# Fitting a nanobody to a polyketide cyclase, one side chain at a time

A site that mixes oily surfaces with charged ones makes competing demands on a binder. Nonpolar side chains gain from being buried, while charged groups pay for leaving water unless they meet a suitable partner. The target here, a polyketide cyclase from Actinomycetota, poses this problem: its site combines aliphatic and aromatic residues on helices and strands with several carboxylates and a few basic side chains.

Target sequence: MADRIVETFSVVVNKPADEVFAFISDVNNHAKWSATAYRVEEVSDPSFAAGSTFASYGVSRDSDDKRNDVTVAANEPNSVFSLSSIEDGDTYINTFNLTPEGDGTKVDKVIDMPKPGGPMGMMFAGIFKSVIAPRIAESMDKLKEVVES

Starting nanobody: EVQLVESGGGVVQPGGSLRLSCAASGFTFSFYFLYWYRQAAGIERELIASINVLGRTKYVDSVKGRFTISRDNSENTMYLQMNSLRAEDTGLYYCTASPGRFLDIIIGEPNDYWGQGTLVTVSS

Predicted starting complex, target first:
Amino acid sequence: MADRIVETFSVVVNKPADEVFAFISDVNNHAKWSATAYRVEEVSDPSFAAGSTFASYGVSRDSDDKRNDVTVAANEPNSVFSLSSIEDGDTYINTFNLTPEGDGTKVDKVIDMPKPGGPMGMMFAGIFKSVIAPRIAESMDKLKEVVES
Amino acid sequence: EVQLVESGGGVVQPGGSLRLSCAASGFTFSFYFLYWYRQAAGIERELIASINVLGRTKYVDSVKGRFTISRDNSENTMYLQMNSLRAEDTGLYYCTASPGRFLDIIIGEPNDYWGQGTLVTVSS
Repeated sequence: MADRIVETFSVVVNKPADEVFAFISDVNNHAKWSATAYRVEEVSDPSFAAGSTFASYGVSRDSDDKRNDVTVAANEPNSVFSLSSIEDGDTYINTFNLTPEGDGTKVDKVIDMPKPGGPMGMMFAGIFKSVIAPRIAESMDKLKEVVES
Repeated sequence: EVQLVESGGGVVQPGGSLRLSCAASGFTFSFYFLYWYRQAAGIERELIASINVLGRTKYVDSVKGRFTISRDNSENTMYLQMNSLRAEDTGLYYCTASPGRFLDIIIGEPNDYWGQGTLVTVSS
């Protein structure tokens, strides 16, 4: 139905994979490094095991109405943590892949989201690359900073 | 400066039609969910129609089949076609733009934008 944007954003965190994974896989930490100061509620399993669910709310002044129902799609310790949500019947996926890199950890954040087809989709993707992608890259630098502090 | 400006409101007889427009300046609609709200005198503002970034639409039952929301991202404009208007459709109509919840969470683009409203009066 809808085409996809699939984009990867990477950083090397100078900490062991177990420490980096423990930080990322606790969704309560996301507000510390993501560009939003959002809150997480209604956590079904505080370990965030695969299949668990939670509600997340963005920073907007109207944010109580902007509930996002999120599922942990994968939790493979020290390796993969993946979040999915459905908005208006369309699936959005945010995946963290961790691999060793020297004494540190490479974190690949993969954004997988729908886009319009055809020429409208090309314009959508161009704006994503020019406006959205730099913001995500900045948040990855913040992730590194916070975990290494 | 960032603005949303509604236009196209007016006085119309029952059974008539109006087409509302909502034009953005200072930002682009492409990553925004778009909404029409209305507010009748003495009543809280109600959401009546929405259209997401993929063009999927939703309507409240009271307008379904009579109102059509659409978007033209290249013109940074959203529309509400209102047909078969009734007296109870009288009110102040607002457009809003909000980033999708996924993007709000991922990139921290939290701003919702609201227009000033355009008045629709359905009377004989």

Residues are numbered sequentially along each chain, without an antibody numbering scheme. All structures and effects described here are predictions from a structural model, unverified by experiment. Each mutant carries one edit to the binder and is compared with the template, meaning the best design up to that point.

## L103M

Binder L103, in CDR3, only grazes target I132. L103M leaves predicted binding essentially unchanged. The methionine settles against target V70, L83 and S84, but neighboring CDR3 residues lose their packing on target I111, S56 and N94. The loop seems to trade one set of contacts for another of similar worth, and the starting design remains the template.

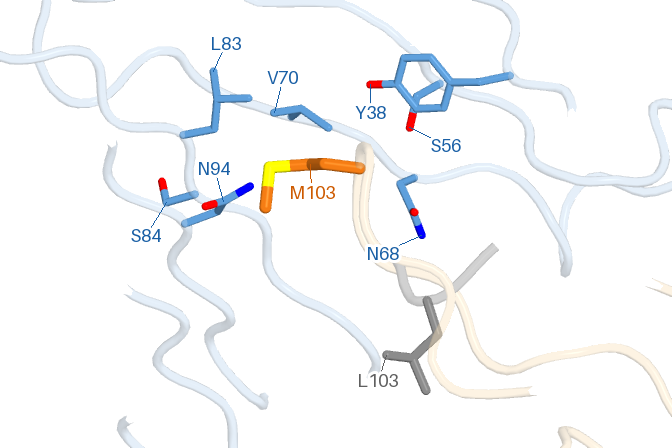
L103M near target V70, L83 and S84, with the old binder laid onto the new pose, the old side chain in gray, the new one in orange and target residues in blue. Throughout, dashed lines are the polar contacts of just the one model drawn; the text goes by what most predictions agree on, which may be fewer bonds.

## S30K

Binder S30, in CDR1, rests against target I127. For S30K, the prediction is a setback. The model cannot place the lysine with confidence, so there are no new contacts to interpret. A long, charged side chain may be a poor neighbor for the nonpolar isoleucine, and the template keeps serine.

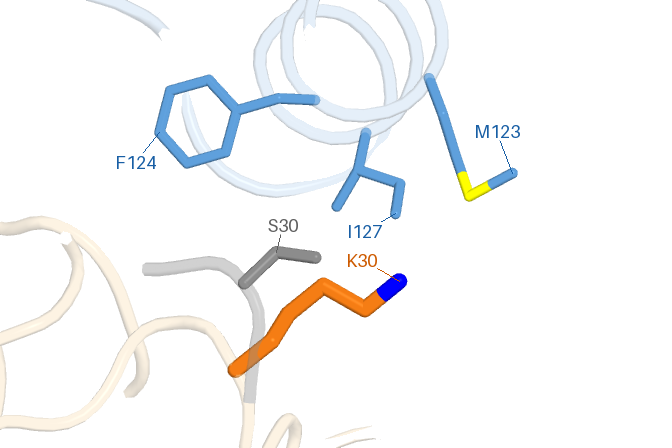
S30K with target M123, F124 and I127.

## S98E

Binder S98, in CDR3, makes only marginal contact with target K66. In the S98E mutant, modelled recognition of the target is about equal to the template's. The glutamate forms a salt bridge with that lysine and the pose shifts, adding packing farther along CDR3. Meanwhile, binder R101 loses contacts that include its salt bridge to target E87. The gains and losses probably cancel, and the edit is not kept.

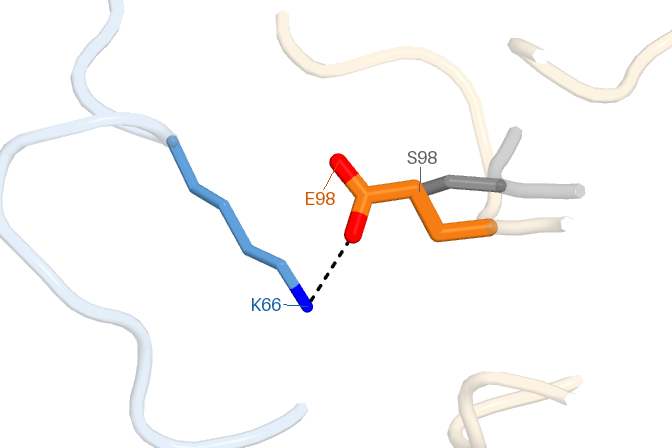
S98E beside target K66.

## L54K

Binder L54, in CDR2, lies against target D90, P114, K115 and P116. L54K greatly weakens predicted binding. No reliable placement emerges for the lysine, which makes any explanation tentative. Proline rings offer a nonpolar surface that plausibly suits a branched hydrocarbon better than a flexible, charged chain. Leucine stays.

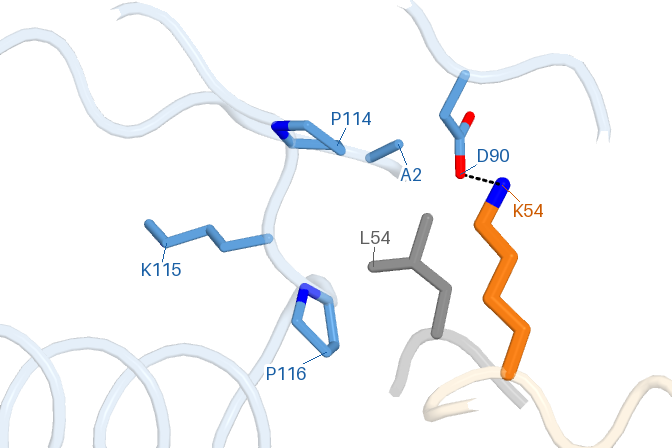
L54K with target D90, P114, K115 and P116.

## F33K

Binder F33, in CDR1, sets its ring against target E87. The computed verdict on F33K is an improvement. The lysine itself only brushes target D65 and E87, but the pose shifts: binder L103 now packs against target V70 and L83, and binder D104 hydrogen-bonds to target N94. Some other CDR3 contacts are lost, including the salt bridge from binder R101 to target E87.

A positive charge likely suits this acidic neighborhood better than a phenyl ring does, even without a close ion pair, and the resettling of CDR3 may also contribute. The F33K mutant becomes the template.

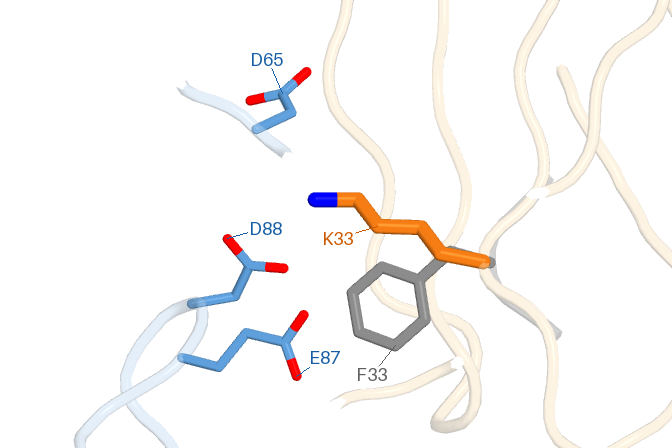
F33K with target D65, E87 and D88.

## N52R

Binder N52, in CDR2, hydrogen-bonds to target D88. In the N52R mutant, predicted recognition is poorer than in the template. The arginine forms salt bridges with target D65, E87 and D88, so the contacts alone do not explain the decline. Fitting and desolvating a bulky charged group here may cost more than those pairings return. Asparagine is retained.

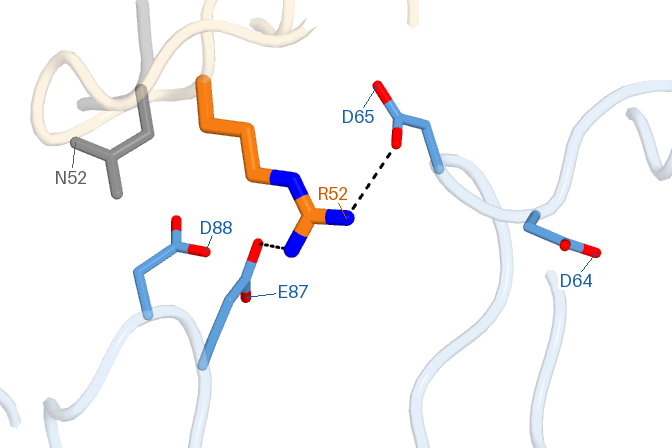
N52R among target D64, D65, E87 and D88.

## L54R

Binder L54 still contacts target D90 and the stretch from P114 to P116. L54R is expected to weaken binding. The arginine pairs with target D90 and hydrogen-bonds to the backbone of target D3 and K115, but no longer packs on P116. CDR3 also gives up the contacts with target V70, L83 and N94 that arrived with F33K. Taken with L54K, this suggests that the position prefers compact nonpolar packing to a long cation, and leucine again stays.

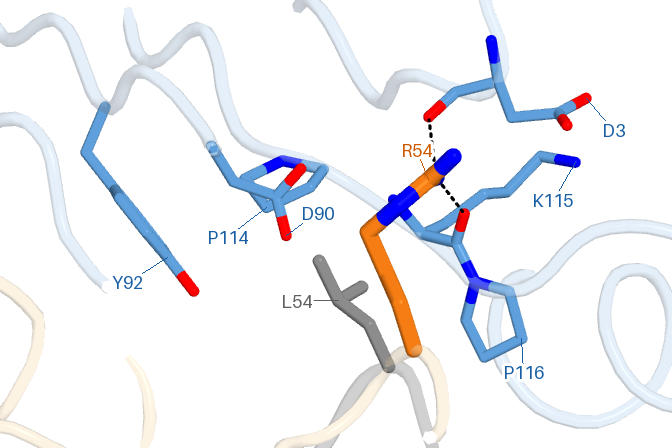
L54R with target D3, D90, P114, K115 and P116.

## K33R

Binder K33 sits at the edge of contact with target D65 and E87. In the model, K33R amounts to a neutral change. The arginine hydrogen-bonds to the backbone of target D65 and forms a salt bridge with target E87. Since these closer contacts bring no clear advantage, the positive charge that both residues share may matter more than its exact geometry. The template keeps lysine.

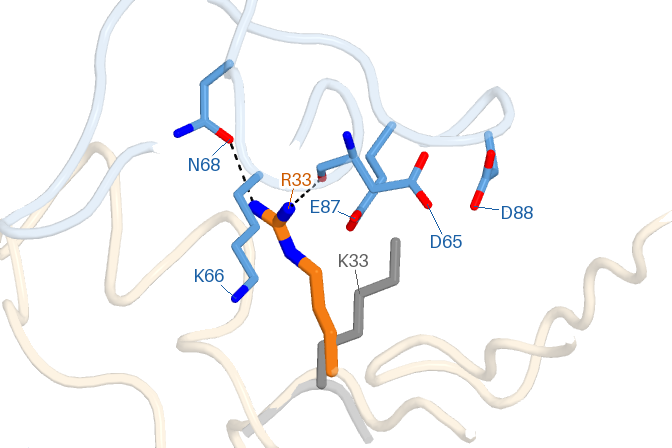
K33R with target D65, E87 and D88.

## D104Q

Binder D104, in CDR3, hydrogen-bonds to target H30 and N94, leans on target Y38 and forms a salt bridge with target K109. Its backbone also bonds to target S34. In the D104Q mutant, computed recognition roughly matches the template's.

The pose shifts, leaving the glutamine in light contact with target Y38, S56 to G58, K66 and N68. Binder K33 and Y35 both gain polar contacts with target D65, which may make up for the lost aspartate network. The edit is not carried forward.

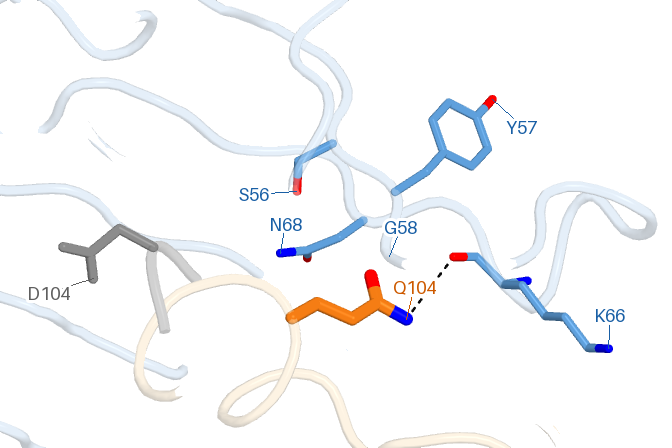
D104Q near target S56, Y57, G58, K66 and N68, with the old binder laid onto the new pose.

## F102Y

Binder F102, in CDR3, packs against target Y92 and M113, and its backbone hydrogen-bonds to target N94. F102Y makes little difference to predicted binding. Of those partners, the tyrosine keeps only Y92. The lost contacts carry no evident penalty, perhaps because the aromatic bulk is much the same with or without a hydroxyl. The template is unchanged.

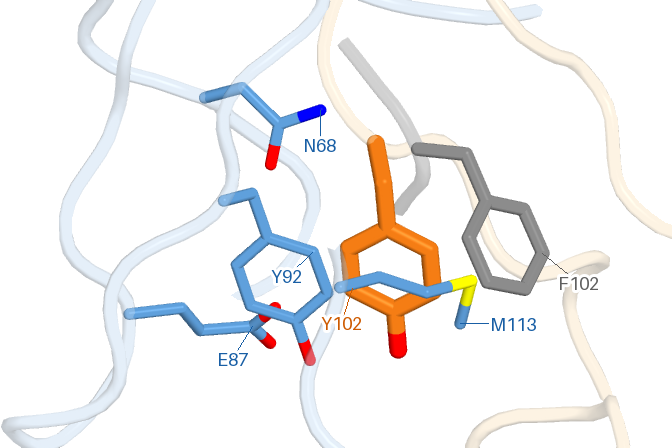
F102Y with target N68, E87, Y92 and M113.

## F102I

F102I replaces the same binder ring, lying against target Y92 and M113, with a branched aliphatic side chain. The predicted result is an improvement. In a shifted pose, the isoleucine packs only on target M113. Binder L103 loses its contacts with target V70 and L83, and binder R101 its hydrogen bond to the backbone of target K66.

These contacts do not account for the gain. Since phenylalanine and tyrosine fare alike, one possibility is that a smaller side chain is easier to accommodate than either ring. F102I joins F33K in the template.

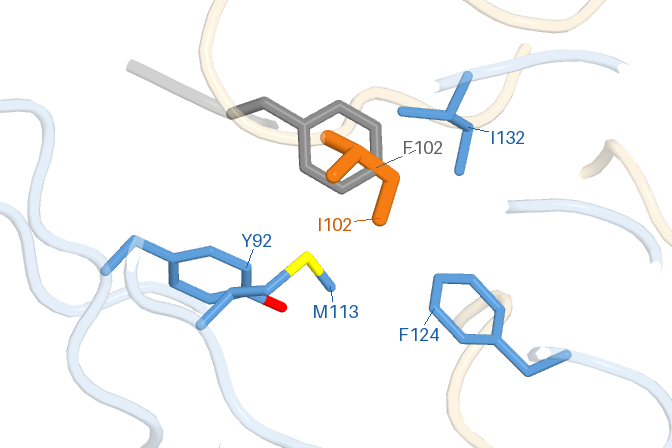
F102I with target Y92, M113, F124 and I132.

## F31V

In the current template, binder F31 of CDR1 touches target I127. In the F31V mutant, predicted recognition is improved over the template. The valine meets target V131 and the pose adjusts: binder S30 packs on target I127, binder K33 forms a salt bridge with target D65, and the binder's framework residue Y37 hydrogen-bonds to target D62.

The smaller side chain probably lets the nanobody seat more comfortably while keeping a nonpolar face toward the helix. The template now carries F31V, F33K and F102I.

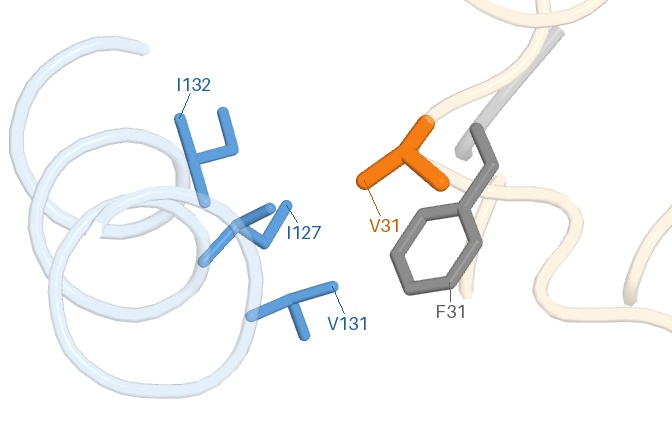
F31V with target I127, V131 and I132.

## I105E

Binder I105, in CDR3, rests on target I136. I105E leaves modelled binding about where it was. The glutamate preserves that contact and adds a salt bridge to target K109 and a hydrogen bond to target S139, while binder D104 loses contacts with target S34. The new polar interactions may only just repay that loss and the cost of desolvating a carboxylate. Isoleucine remains.

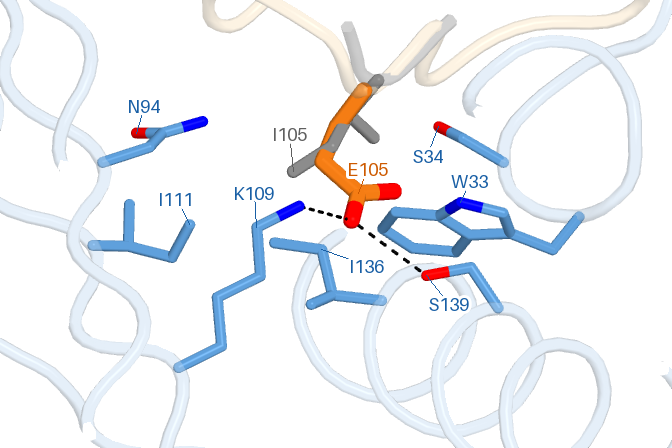
I105E with target S34, K109, I136 and S139.

## D104G

Binder D104 now hydrogen-bonds to target H30, S34 and N94, packs against target Y38 and pairs with target K109. For D104G, the prediction is a large setback. Glycine barely reaches target S34, Y38 and E87, and the losses extend to other residues, including the salt bridge from binder K58 to target D88.

Glutamine was tolerated on an earlier template, so the missing charge is unlikely to be the whole explanation. Removing the side chain probably both empties a polar niche and loosens the loop. Aspartate stays.

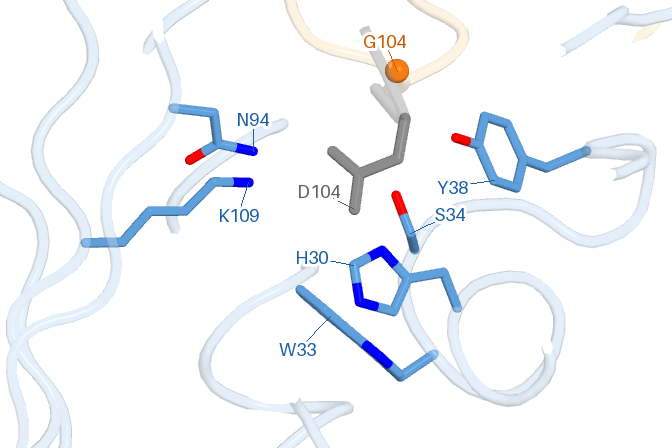
D104G with target H30, S34, Y38, N94 and K109.

## N52K

Binder N52 retains its hydrogen bond to target D88 in this template. In the N52K mutant, computed recognition is far poorer. The new lysine forms salt bridges with target D65 and D88, while binder K33 loses its bridges to those same residues. As with arginine, a long cation seems to fit badly here, and in this case it may also compete for carboxylates that already have a partner. The edit is dropped.

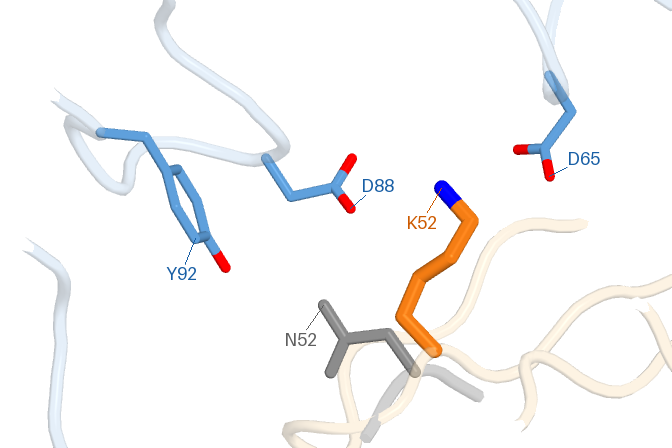
N52K with target D65, D88 and Y92.

## N52H

N52H puts an imidazole ring in place of the binder amide that bonds to target D88. The edit sharply weakens predicted binding. The histidine loses that hydrogen bond and only skims target E87 and Y92. Arginine, lysine and histidine all rank below asparagine, which suggests that this position needs a small polar group of just the length to meet the aspartate. The template keeps N52.

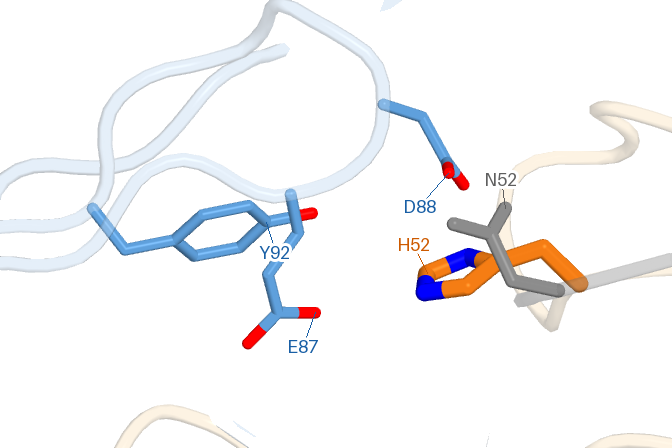
N52H with target E87, D88 and Y92.

## R101L

Binder R101, in CDR3, lies along target Y57, G58 and N68 and hydrogen-bonds to target S56 and the backbone of target K66. The modelled outcome of R101L is a setback. Leucine finds packing on target Y38 and Y57, but its side chain cannot form hydrogen bonds, and binder Y35 slips off target D65. Arginine stays, its value here likely coming from its reach and its hydrogen-bond donors.

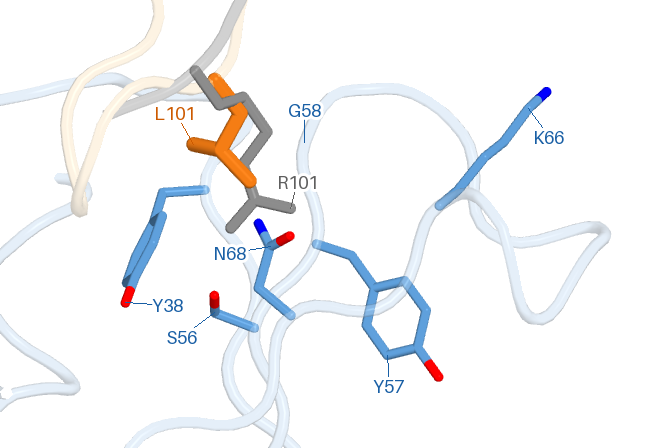
R101L with target Y38, S56, Y57, G58, K66 and N68.

## Y35G

Binder Y35, in CDR1, covers target D65 and K66. In the Y35G mutant, recognition is expected to be poorer than in the template. Glycine makes no lasting contact with the target. Binder Y37 also loses its hydrogen bond to target D62, and binder D112 leaves target V59 and comes close to the like charge of D62. The tyrosine appears both to supply packing and to keep nearby polar contacts aligned, and it is retained.

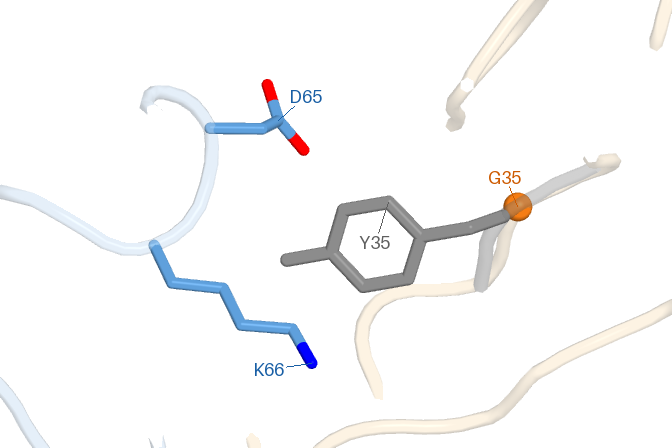
Y35G with target D65 and K66.

## The resulting design

The best design in the series carries F31V, F33K and F102I. Its predicted binding is far better than that of the starting nanobody, and its interface is modelled with confidence.

Final sequence: EVQLVESGGGVVQPGGSLRLSCAASGFTFSVYKLYWYRQAAGIERELIASINVLGRTKYVDSVKGRFTISRDNSENTMYLQMNSLRAEDTGLYYCTASPGRILDIIIGEPNDYWGQGTLVTVSS

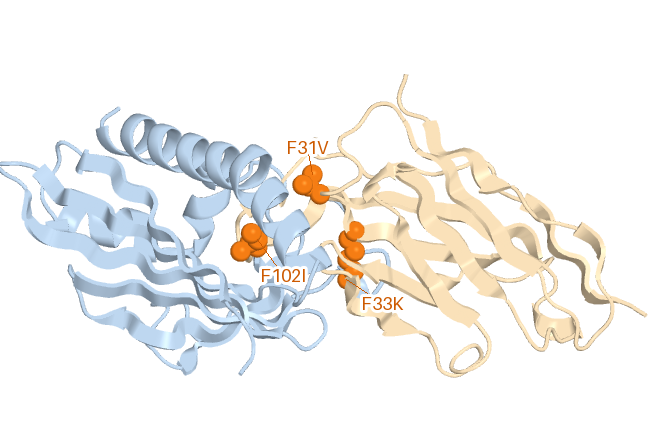
The whole final complex, with the target in pale blue, the binder in pale orange and the side chains changed by F31V, F33K and F102I as orange spheres.

## What this target wants from a binder

The predictions favor well-placed positive charge opposite the target's acidic patch. Binder K33 and K58 pair with target D65 and D88, and binder R56 with target D90. Arginine serves about as well as lysine at binder position 33. At binder position 52, however, the small, neutral asparagine is preferred, and cations or histidine are best avoided.

On the nonpolar surfaces, the predictions favor modest aliphatic side chains: binder V31 against target V131, binder I102 against target M113, and binder L54 against target P114, P116 and F124. In the binder, the aromatic residues tried at positions 31 and 102 rank lower, as do the long cations tried at 30 and 54. Binder L103 lies on the target's strands around V70, L83 and Y92, and methionine was comparable there in the starting design.

The polar core of the modelled interface rests on binder R101, reaching to target S56 and K66, and binder D104, among target H30, S34, N94 and K109, with binder Y35 packed over target D65 and K66. The predictions favor a long hydrogen-bond donor at binder position 101, a polar side chain at 104 and the tyrosine at 35, and they argue against glycine at either of the last two. A new salt bridge alone is a poor guide to predicted affinity, so weigh each one against the packing and pairings it displaces.